# Designing a minibinder against an Acidithiobacillus DsrE family protein

The target is a DsrE family protein from Acidithiobacillus.

Target sequence: MHWTILIKSHPDAHGNPVLQGLRVAAAACADGVEISLFLAEEAALLALHTEALSERQRVHHDLMAEIQELGVAIHVIGFEWLQEAKGQTLRPGIQIASMKTLVRQMKLSDQVITL

Starting minibinder: MELVIDLRKYAGESDSDVQKKAGRAMKDHLKERGPFTPVVISDDPELALEVKHQVEFFARYMQASQ

Predicted starting complex, target first:
Amino acid sequence: MHWTILIKSHPDAHGNPVLQGLRVAAAACADGVEISLFLAEEAALLALHTEALSERQRVHHDLMAEIQELGVAIHVIGFEWLQEAKGQTLRPGIQIASMKTLVRQMKLSDQVITL
Amino acid sequence: MELVIDLRKYAGESDSDVQKKAGRAMKDHLKERGPFTPVVISDDPELALEVKHQVEFFARYMQASQ
């Protein structure tokens, strides 16, 4: 069973949807579900190799590292544009992907969750 | 003011490299001229749509971060 989780929300958005998505990924992975996680739009900021801008973002980065150790593939869409805007590098272990890659993965998945 | 992003001049390059070069053009335009309306020209309609989406999003993001 394979799920695609797409996180688009700003890391500091109300209700902390990034955290909810990361927690779903961790729980589903622990239950034997294969997870592909995609960061896009404002969530792509989490792929920058920088210090966290807030305690909330530190928690996001820590959880991302934990789920990567569990075997969750983390992808970022649009990082080429963000890198030009911010001049910073990609966080280790994250893979640059395209919208084509996301669609291909969604077609292969049993569930698609967007946050 | 229009920023013309003509992807045909990057023919033969990977989609990632094309997007990187388009992002650089966007950044340079914002720095020198400020807000713009993007015009994307391409023989590849899927890539054109992706570039148009990304430039519309990240241009606004960069302006809001200023």

Every structure and binding verdict here comes from computation, and none from experiment.

## 1. p.Tyr61Pro

Binder Tyr61 lies in helix 2, with no assignable contacts because the starting design cannot be placed reliably on the target. What does proline do here?

The mutant is disfavored by the calculation. Its placement is still uncertain, so contacts offer no explanation, though proline commonly disrupts helices.

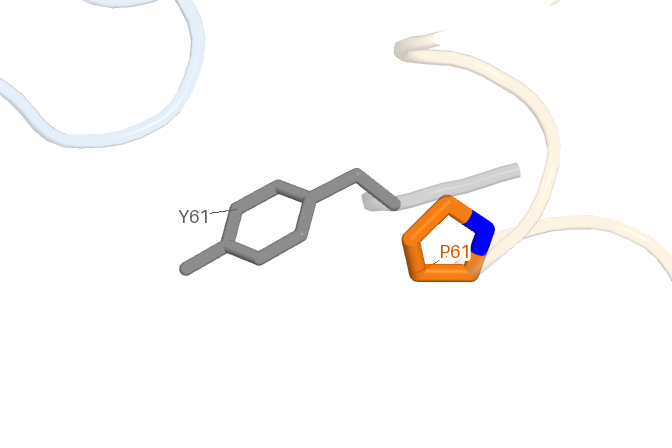
The p.Tyr61Pro site, with the old binder overlaid on the new pose, shows the old side chain in gray and the new in orange, while target residues, elsewhere blue, are too distant to appear. Only one of the repeated predictions is pictured each time, with dashes for its possible hydrogen bonds; the text counts only contacts that most of the models share.

## 2. p.Arg24Phe

Binder Arg24, in helix 1, also lacks known partners. How does an aromatic ring compare with its positive charge?

It underperforms in silico. The binding mode remains unresolved, leaving the cause unclear.

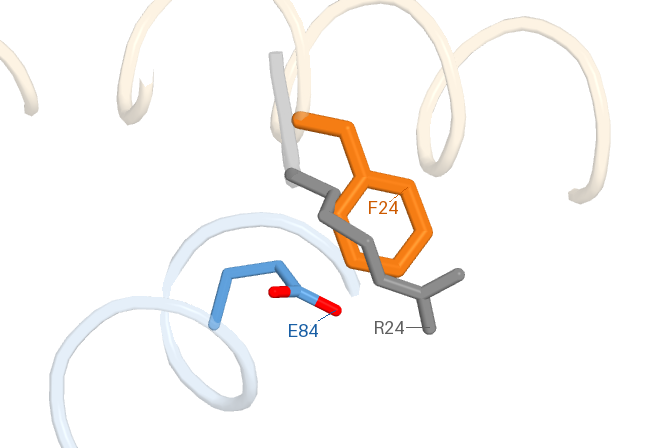
The p.Arg24Phe change is shown with target Glu84.

## 3. p.Phe58Trp

Binder Phe58 sits in helix 2 of the still unplaced starting design. What follows from enlarging its ring?

The mutant comes out far ahead in the prediction and becomes the parent, the running best on which further changes are made. A well-defined pose appears, with Trp58 against the target's Glu41, Ala44, Trp81 and Leu82. The broad indole probably anchors the binder by bridging these residues.

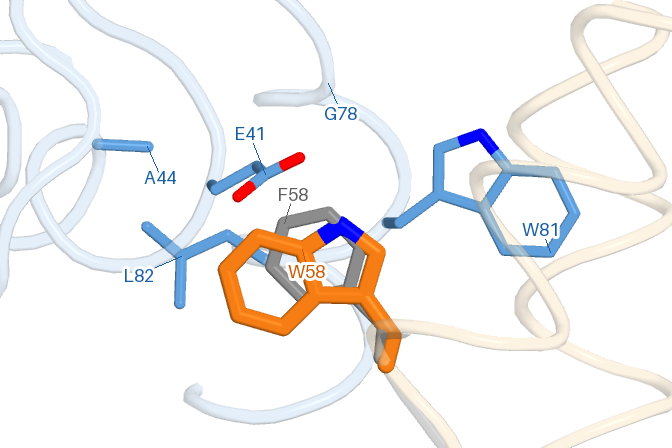
The p.Phe58Trp change is shown among target Glu41, Ala44, Gly78, Trp81 and Leu82.

## 4. p.Gly23Ala

Binder Gly23, in helix 1, only grazes the target's Trp81 and Glu84. Does a methyl group matter?

The change is predicted to be advantageous and is kept. Ala23 rests against both residues, and binder Lys27 gains contact with target Glu84. The methyl probably fills a small gap, and alanine also suits a helix better than glycine.

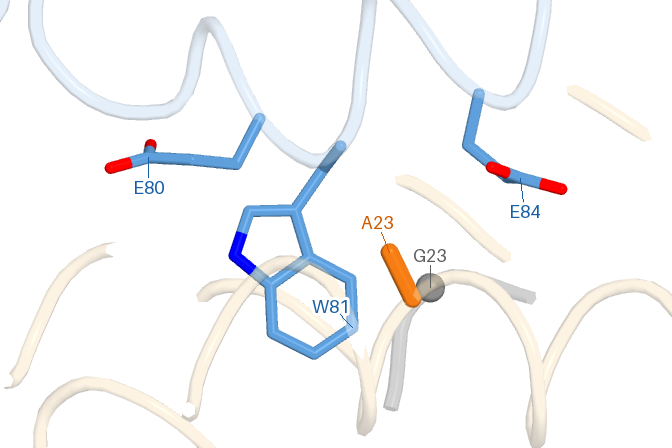
The p.Gly23Ala change is shown beside target Glu80, Trp81 and Glu84.

## 5. p.His53Tyr

Binder His53, in helix 2, hydrogen-bonds to target Glu41. How does tyrosine fare in its place?

It outperforms histidine in silico and joins the parent. Tyr53 keeps the hydrogen bond and also lies against the target's Glu41 and Met99, apparently adding buried surface without sacrificing the polar interaction.

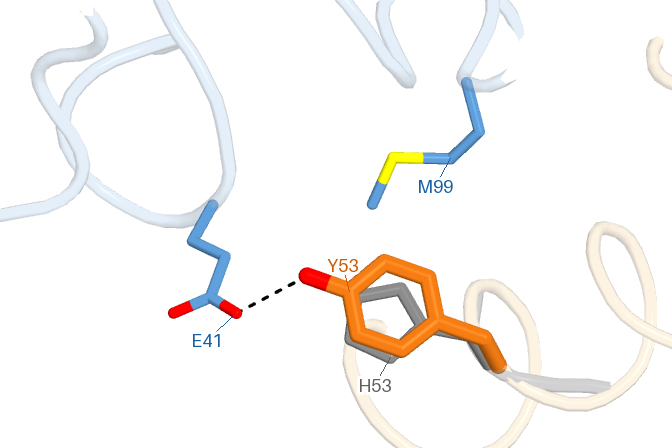
The p.His53Tyr change is shown with target Glu41 and Met99.

## 6. p.Gln19Leu, p.Val51Leu and p.Val55Ile

Binder Gln19, in helix 1, touches the target's Glu80 and Trp81 and hydrogen-bonds to the latter. Binder Val51 and Val55 meet the same tryptophan from helix 2. What happens when its surroundings become more hydrophobic?

The calculation strongly disfavors the mutant, which no longer docks reliably. Crowding or the lost hydrogen bond could be responsible, but the changes cannot be judged separately.

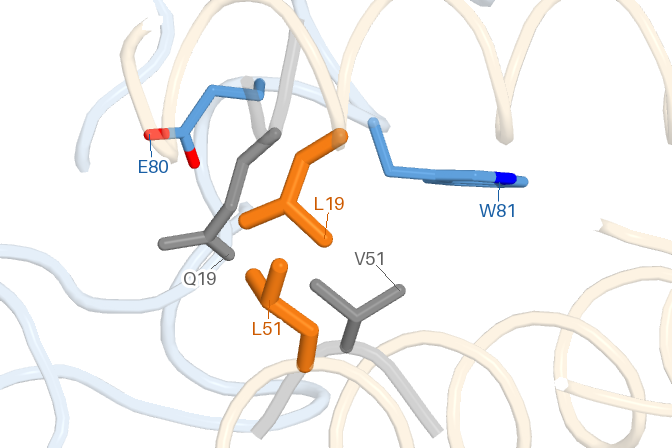
The p.Gln19Leu and p.Val51Leu changes are shown near target Glu80 and Trp81.

## 7. p.Tyr61Met

In the parent, binder Tyr61 contacts the target's Leu45 and Lys86. How does a flexible chain compare?

Methionine comes out behind in the prediction. It touches target Glu42 instead, and binder Trp58 loses contact with target Glu41. A broad ring may cover this surface better and help seat Trp58.

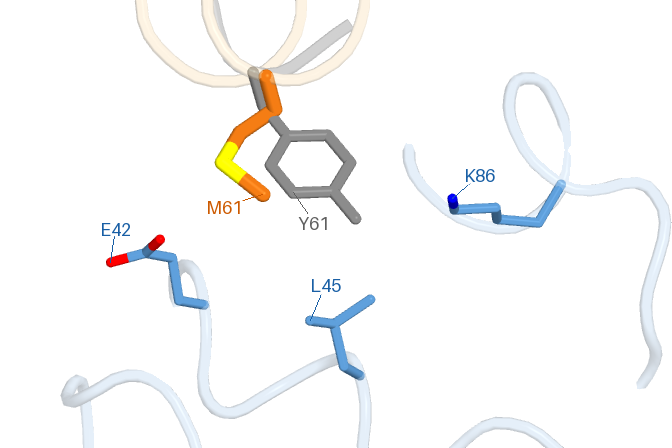
The p.Tyr61Met change is shown with target Glu42, Leu45 and Lys86.

## 8. p.Ala23His

Binder Ala23 lies against the target's Trp81 and Glu84. What does a larger side chain bring?

The change is predicted to be severely damaging, and the pose becomes uncertain. A gap that accommodates a methyl group is probably too tight for an imidazole.

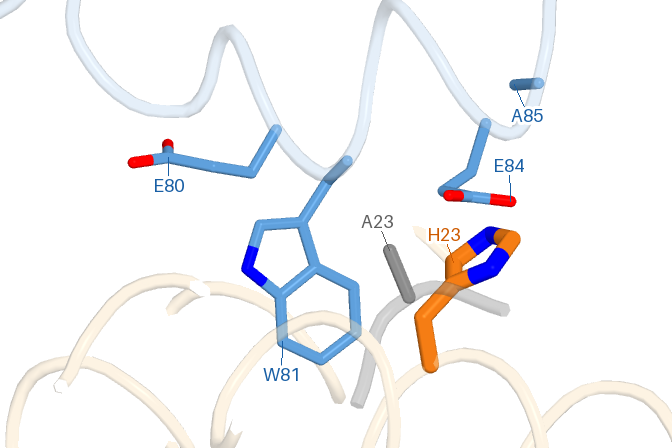
The p.Ala23His change is shown among target Glu80, Trp81, Glu84 and Ala85.

## 9. p.Ala22Asp

Binder Ala22, in helix 1, also adjoins target Trp81. How is a carboxylate received here?

The mutant underperforms badly in silico. Asp22 makes only glancing contact with the tryptophan, while target Lys100 loses its salt bridge to binder Asp44 and its contact with binder Glu46. Burying a charge beside the indole is probably costly enough to unsettle distant contacts.

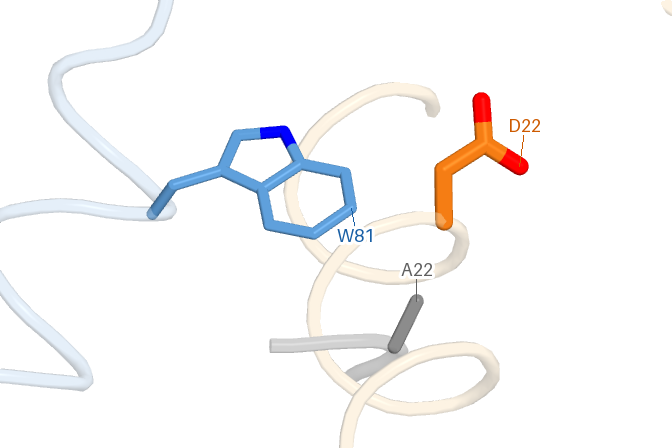
The p.Ala22Asp change is shown beside target Trp81.

## 10. p.Asp15Gly, p.Ala22Ser and p.Val51Arg

Binder Asp15, in helix 1, forms a salt bridge with target Lys100, while binder Ala22 and Val51 flank target Trp81. What is the combined effect of replacing them?

The mutant falls far behind in the prediction and has no dependable placement. Removing the salt bridge and putting polar groups around the tryptophan are both plausible causes, though neither is isolated.

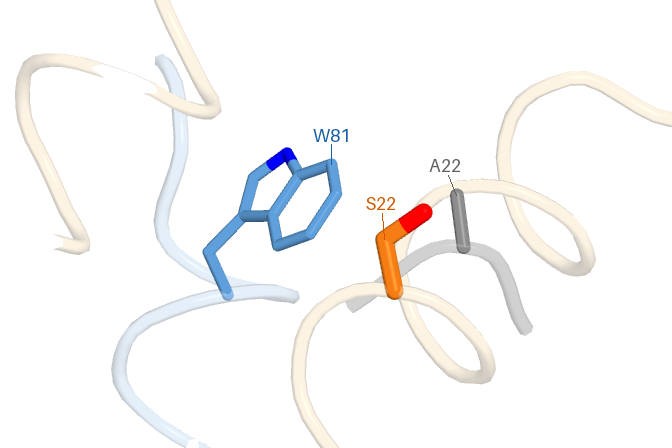
The p.Ala22Ser change is shown next to target Trp81.

## 11. p.Lys27Arg

Binder Lys27, in helix 1, lies along target Glu84, forming a salt bridge and a hydrogen bond to its backbone. Does the kind of positive group matter?

Arginine is predicted to be tolerated, with no clear gain, so the parent keeps lysine. The packing and salt bridge survive without the backbone hydrogen bond, suggesting that either long, positive side chain serves.

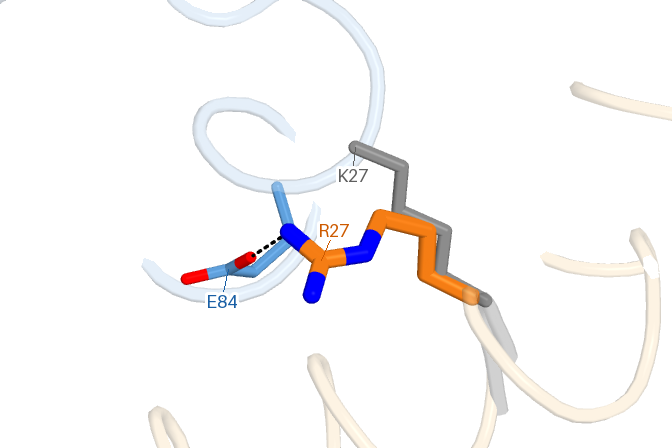
The p.Lys27Arg change is shown with target Glu84.

## 12. p.Phe57Met

Binder Phe57, in helix 2, covers the target's Glu41 and Glu42. What happens with methionine?

This mutant is heavily disfavored by the calculation. Met57 retains only Glu41. Binder Trp58 trades the target's Glu41, Ala44 and Leu82 for Glu84 and Ala85, and binder Tyr61 picks up Leu82. The phenyl ring therefore seems to help hold the neighboring anchor in position.

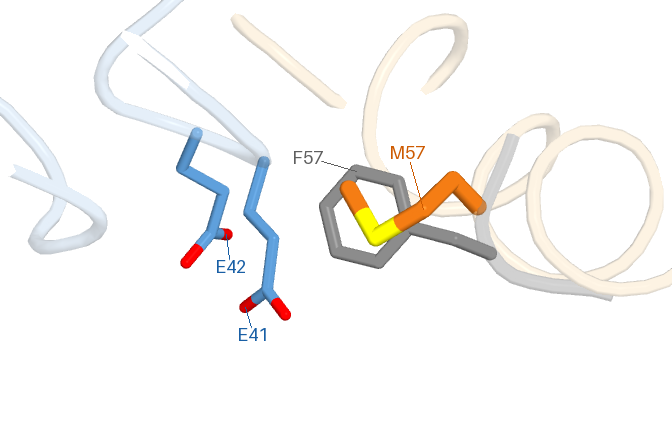
The p.Phe57Met change is shown with target Glu41 and Glu42.

## 13. p.Met1Asn

Binder Met1 sits in the N-terminal loop, without lasting contact with the target. What does asparagine do there?

The mutant comes out ahead in the prediction and becomes the parent. Asn1 has no persistent target partner either, so the contacts do not explain the gain.

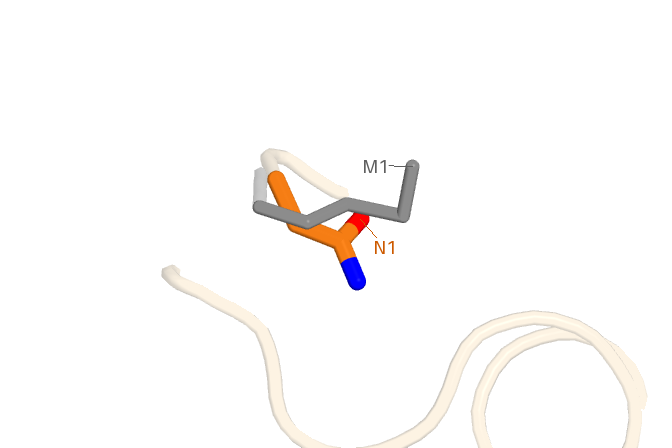
The p.Met1Asn change is shown with no target residue near enough to draw.

## 14. p.Val55Leu

Binder Val55 touches target Trp81. How does a slightly longer aliphatic side chain fare?

The calculation finds the two about equal, and valine stays. Leu55 contacts the same tryptophan, so this position appears to allow some variation in nonpolar shape.

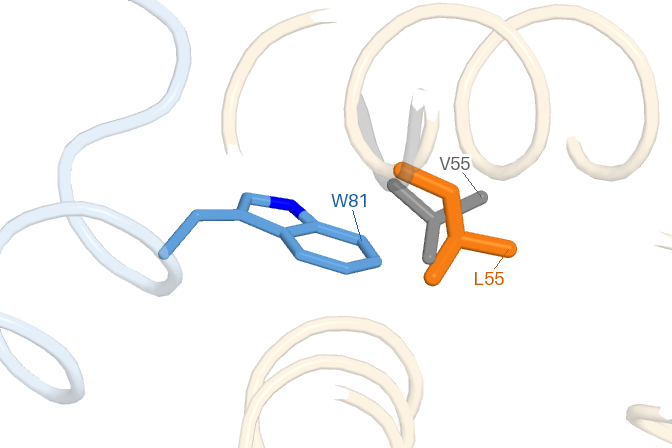
The p.Val55Leu change is shown against target Trp81.

## 15. p.Gln19Tyr, p.Arg24Asn and p.Trp58Val

Binder Gln19 contacts the target's Glu80 and Trp81, and binder Arg24 forms a salt bridge with target Glu84. Binder Trp58 spans the target's Glu41, Ala44, Trp81 and Leu82. What results from exchanging all three?

Together the changes are predicted to be highly damaging, and the binder shifts. Tyr19 hydrogen-bonds to Glu80 and Trp81, Asn24 has no steady partner, and Val58 reaches only Trp81 and Leu82. New contacts form with the target's Ile77, Gly78 and Ala85, but binder Ser16 and Lys20 let go of Glu80, and binder Ala23 leaves Glu84. The smaller anchor and missing salt bridge may both contribute.

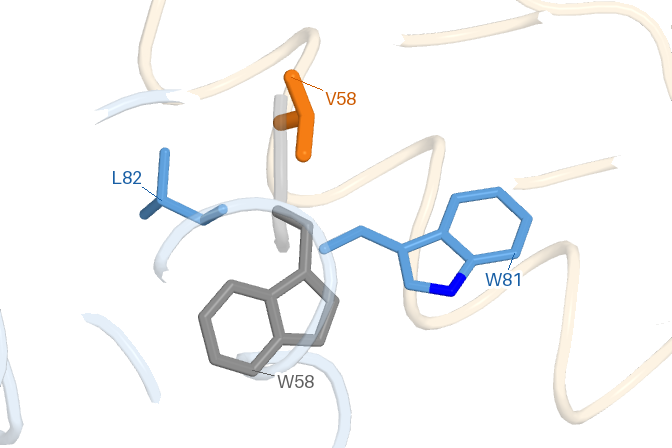
The p.Trp58Val change is shown with target Trp81 and Leu82, the old binder overlaid on the new pose.

## 16. p.Ala22Arg, p.Ala23Met and p.Tyr61Arg

Binder Ala22 and Ala23 both touch target Trp81, with Ala23 also meeting Glu84. Binder Tyr61 now leans on target Lys86 and hydrogen-bonds to it. How do long side chains behave at these sites?

The mutant underperforms by a wide margin in silico and cannot be placed with confidence. Crowding at the alanine sites would fit the earlier results, although arginine near target Lys86 could also be unfavorable.

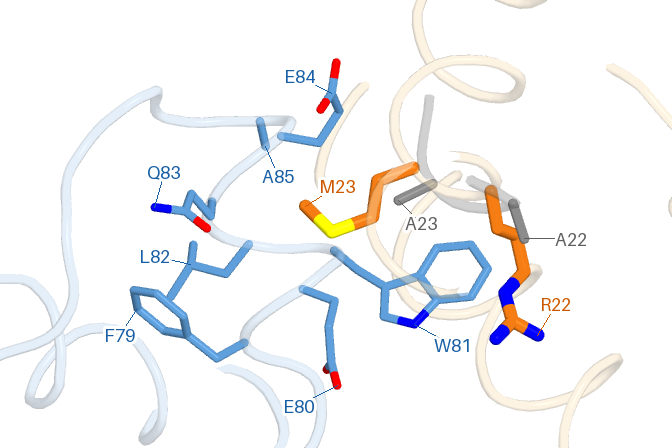
The p.Ala23Met and p.Ala22Arg changes are overlaid on the parent's pose, beside target Phe79 through Ala85.

## 17. p.Tyr61Trp

Binder Tyr61 has both packing and a hydrogen bond with target Lys86. What does a larger ring do?

Tryptophan comes out level in the prediction, and tyrosine remains. Trp61 touches the target's Glu42, Leu45, Leu82 and Lys86 but lacks the hydrogen bond. Wider coverage may simply offset that loss.

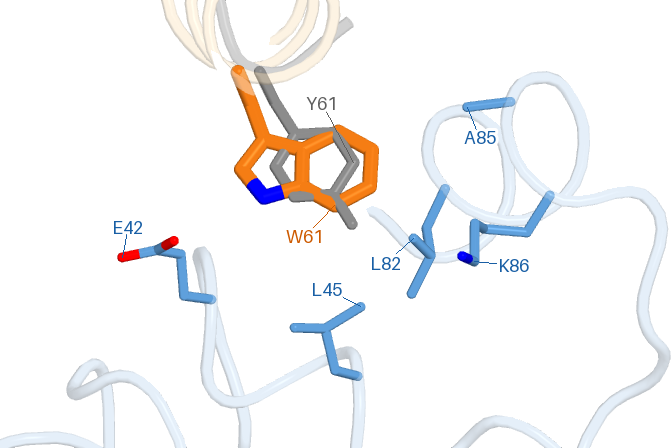
The p.Tyr61Trp change is shown among target Glu42, Leu45, Leu82, Ala85 and Lys86.

## 18. p.Trp58Ile

Binder Trp58 contacts the target's Glu41, Ala44, Trp81 and Leu82. How does a branched hydrophobic residue compare?

The calculation disfavors it sharply. Ile58 keeps only Trp81. Taken with the phenylalanine result, this suggests that the site needs the indole's size and shape as well as its hydrophobicity.

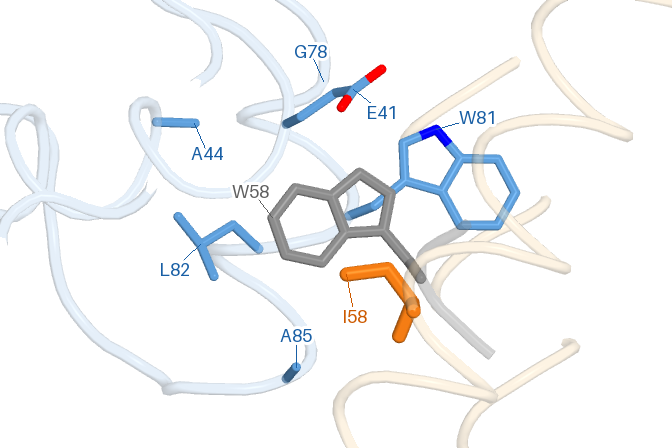
The p.Trp58Ile change is shown among target Glu41, Ala44, Gly78, Trp81, Leu82 and Ala85.

## 19. p.Ser16His, p.Lys20Ala and p.Ser42Gly

In binder helix 1, Ser16 hydrogen-bonds to target Glu80 and Lys20 rests against it. Binder Ser42, in a loop, has no stable target contact. How does this combination fare?

It is favored by the calculation and is adopted. His16 preserves the hydrogen bond and adds packing with the target's Glu80 and Ile96. Ala20 still touches Glu80, Gly42 stays off the interface, and binder Tyr61 loses its hydrogen bond to target Lys86. The histidine's extra reach is a plausible explanation, but no single change can be credited.

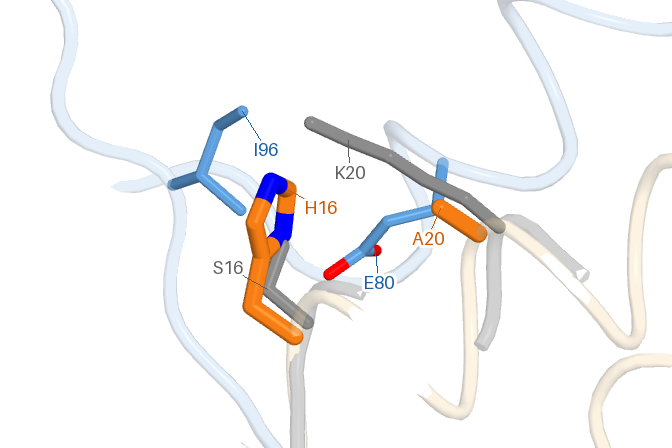
The p.Ser16His and p.Lys20Ala changes are shown with target Glu80 and Ile96.

## What this target wants from a binder

Mutant 19 is the best design overall, far ahead of the start in the prediction and with a confidently modelled interface. It carries p.Met1Asn, p.Ser16His, p.Lys20Ala, p.Gly23Ala, p.Ser42Gly, p.His53Tyr and p.Phe58Trp.

Final sequence: NELVIDLRKYAGESDHDVQAKAARAMKDHLKERGPFTPVVIGDDPELALEVKYQVEFWARYMQASQ

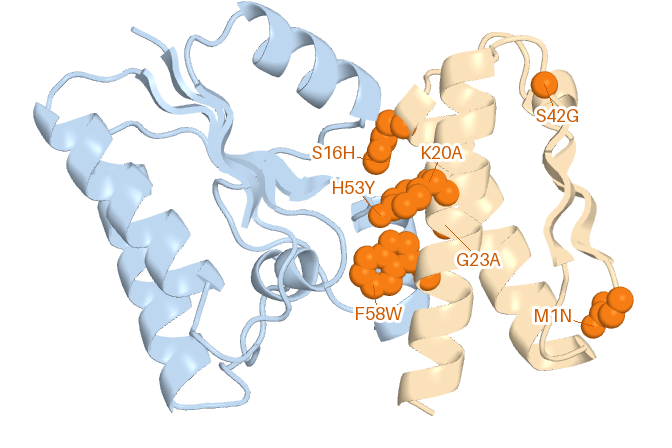
The final complex shows the target in pale blue and the binder in pale orange, with side chains that differ from the start as orange spheres.

The predictions favor enclosing target Trp81 between two helices, using binder Gln19, Ala22, Ala23, Met26, Val51, Gln54, Val55 and Trp58. Tryptophan at binder position 58 gives the clearest gain. Alanine suits positions 22 and 23, while 55 accepts valine or leucine.

Aromatic binder residues are preferred nearby: Tyr53 against the target's Glu41 and Met99, Phe57 over Glu41 and Glu42, and tyrosine or tryptophan at 61 near Leu45.

Polar contacts complete the modelled interface. Binder Arg24 and Lys27 pair with target Glu84, and arginine also serves at 27. Binder Asp15 and Asp44 pair with target Lys100, binder His16 hydrogen-bonds to target Glu80, and binder Glu50 to the backbone of target Met99.

The calculations argue against shrinking the binder's Trp58, swapping its rings at 57 or 61 for methionine, and placing a charge at 22 or bulk at 23, where the binder closes around target Trp81.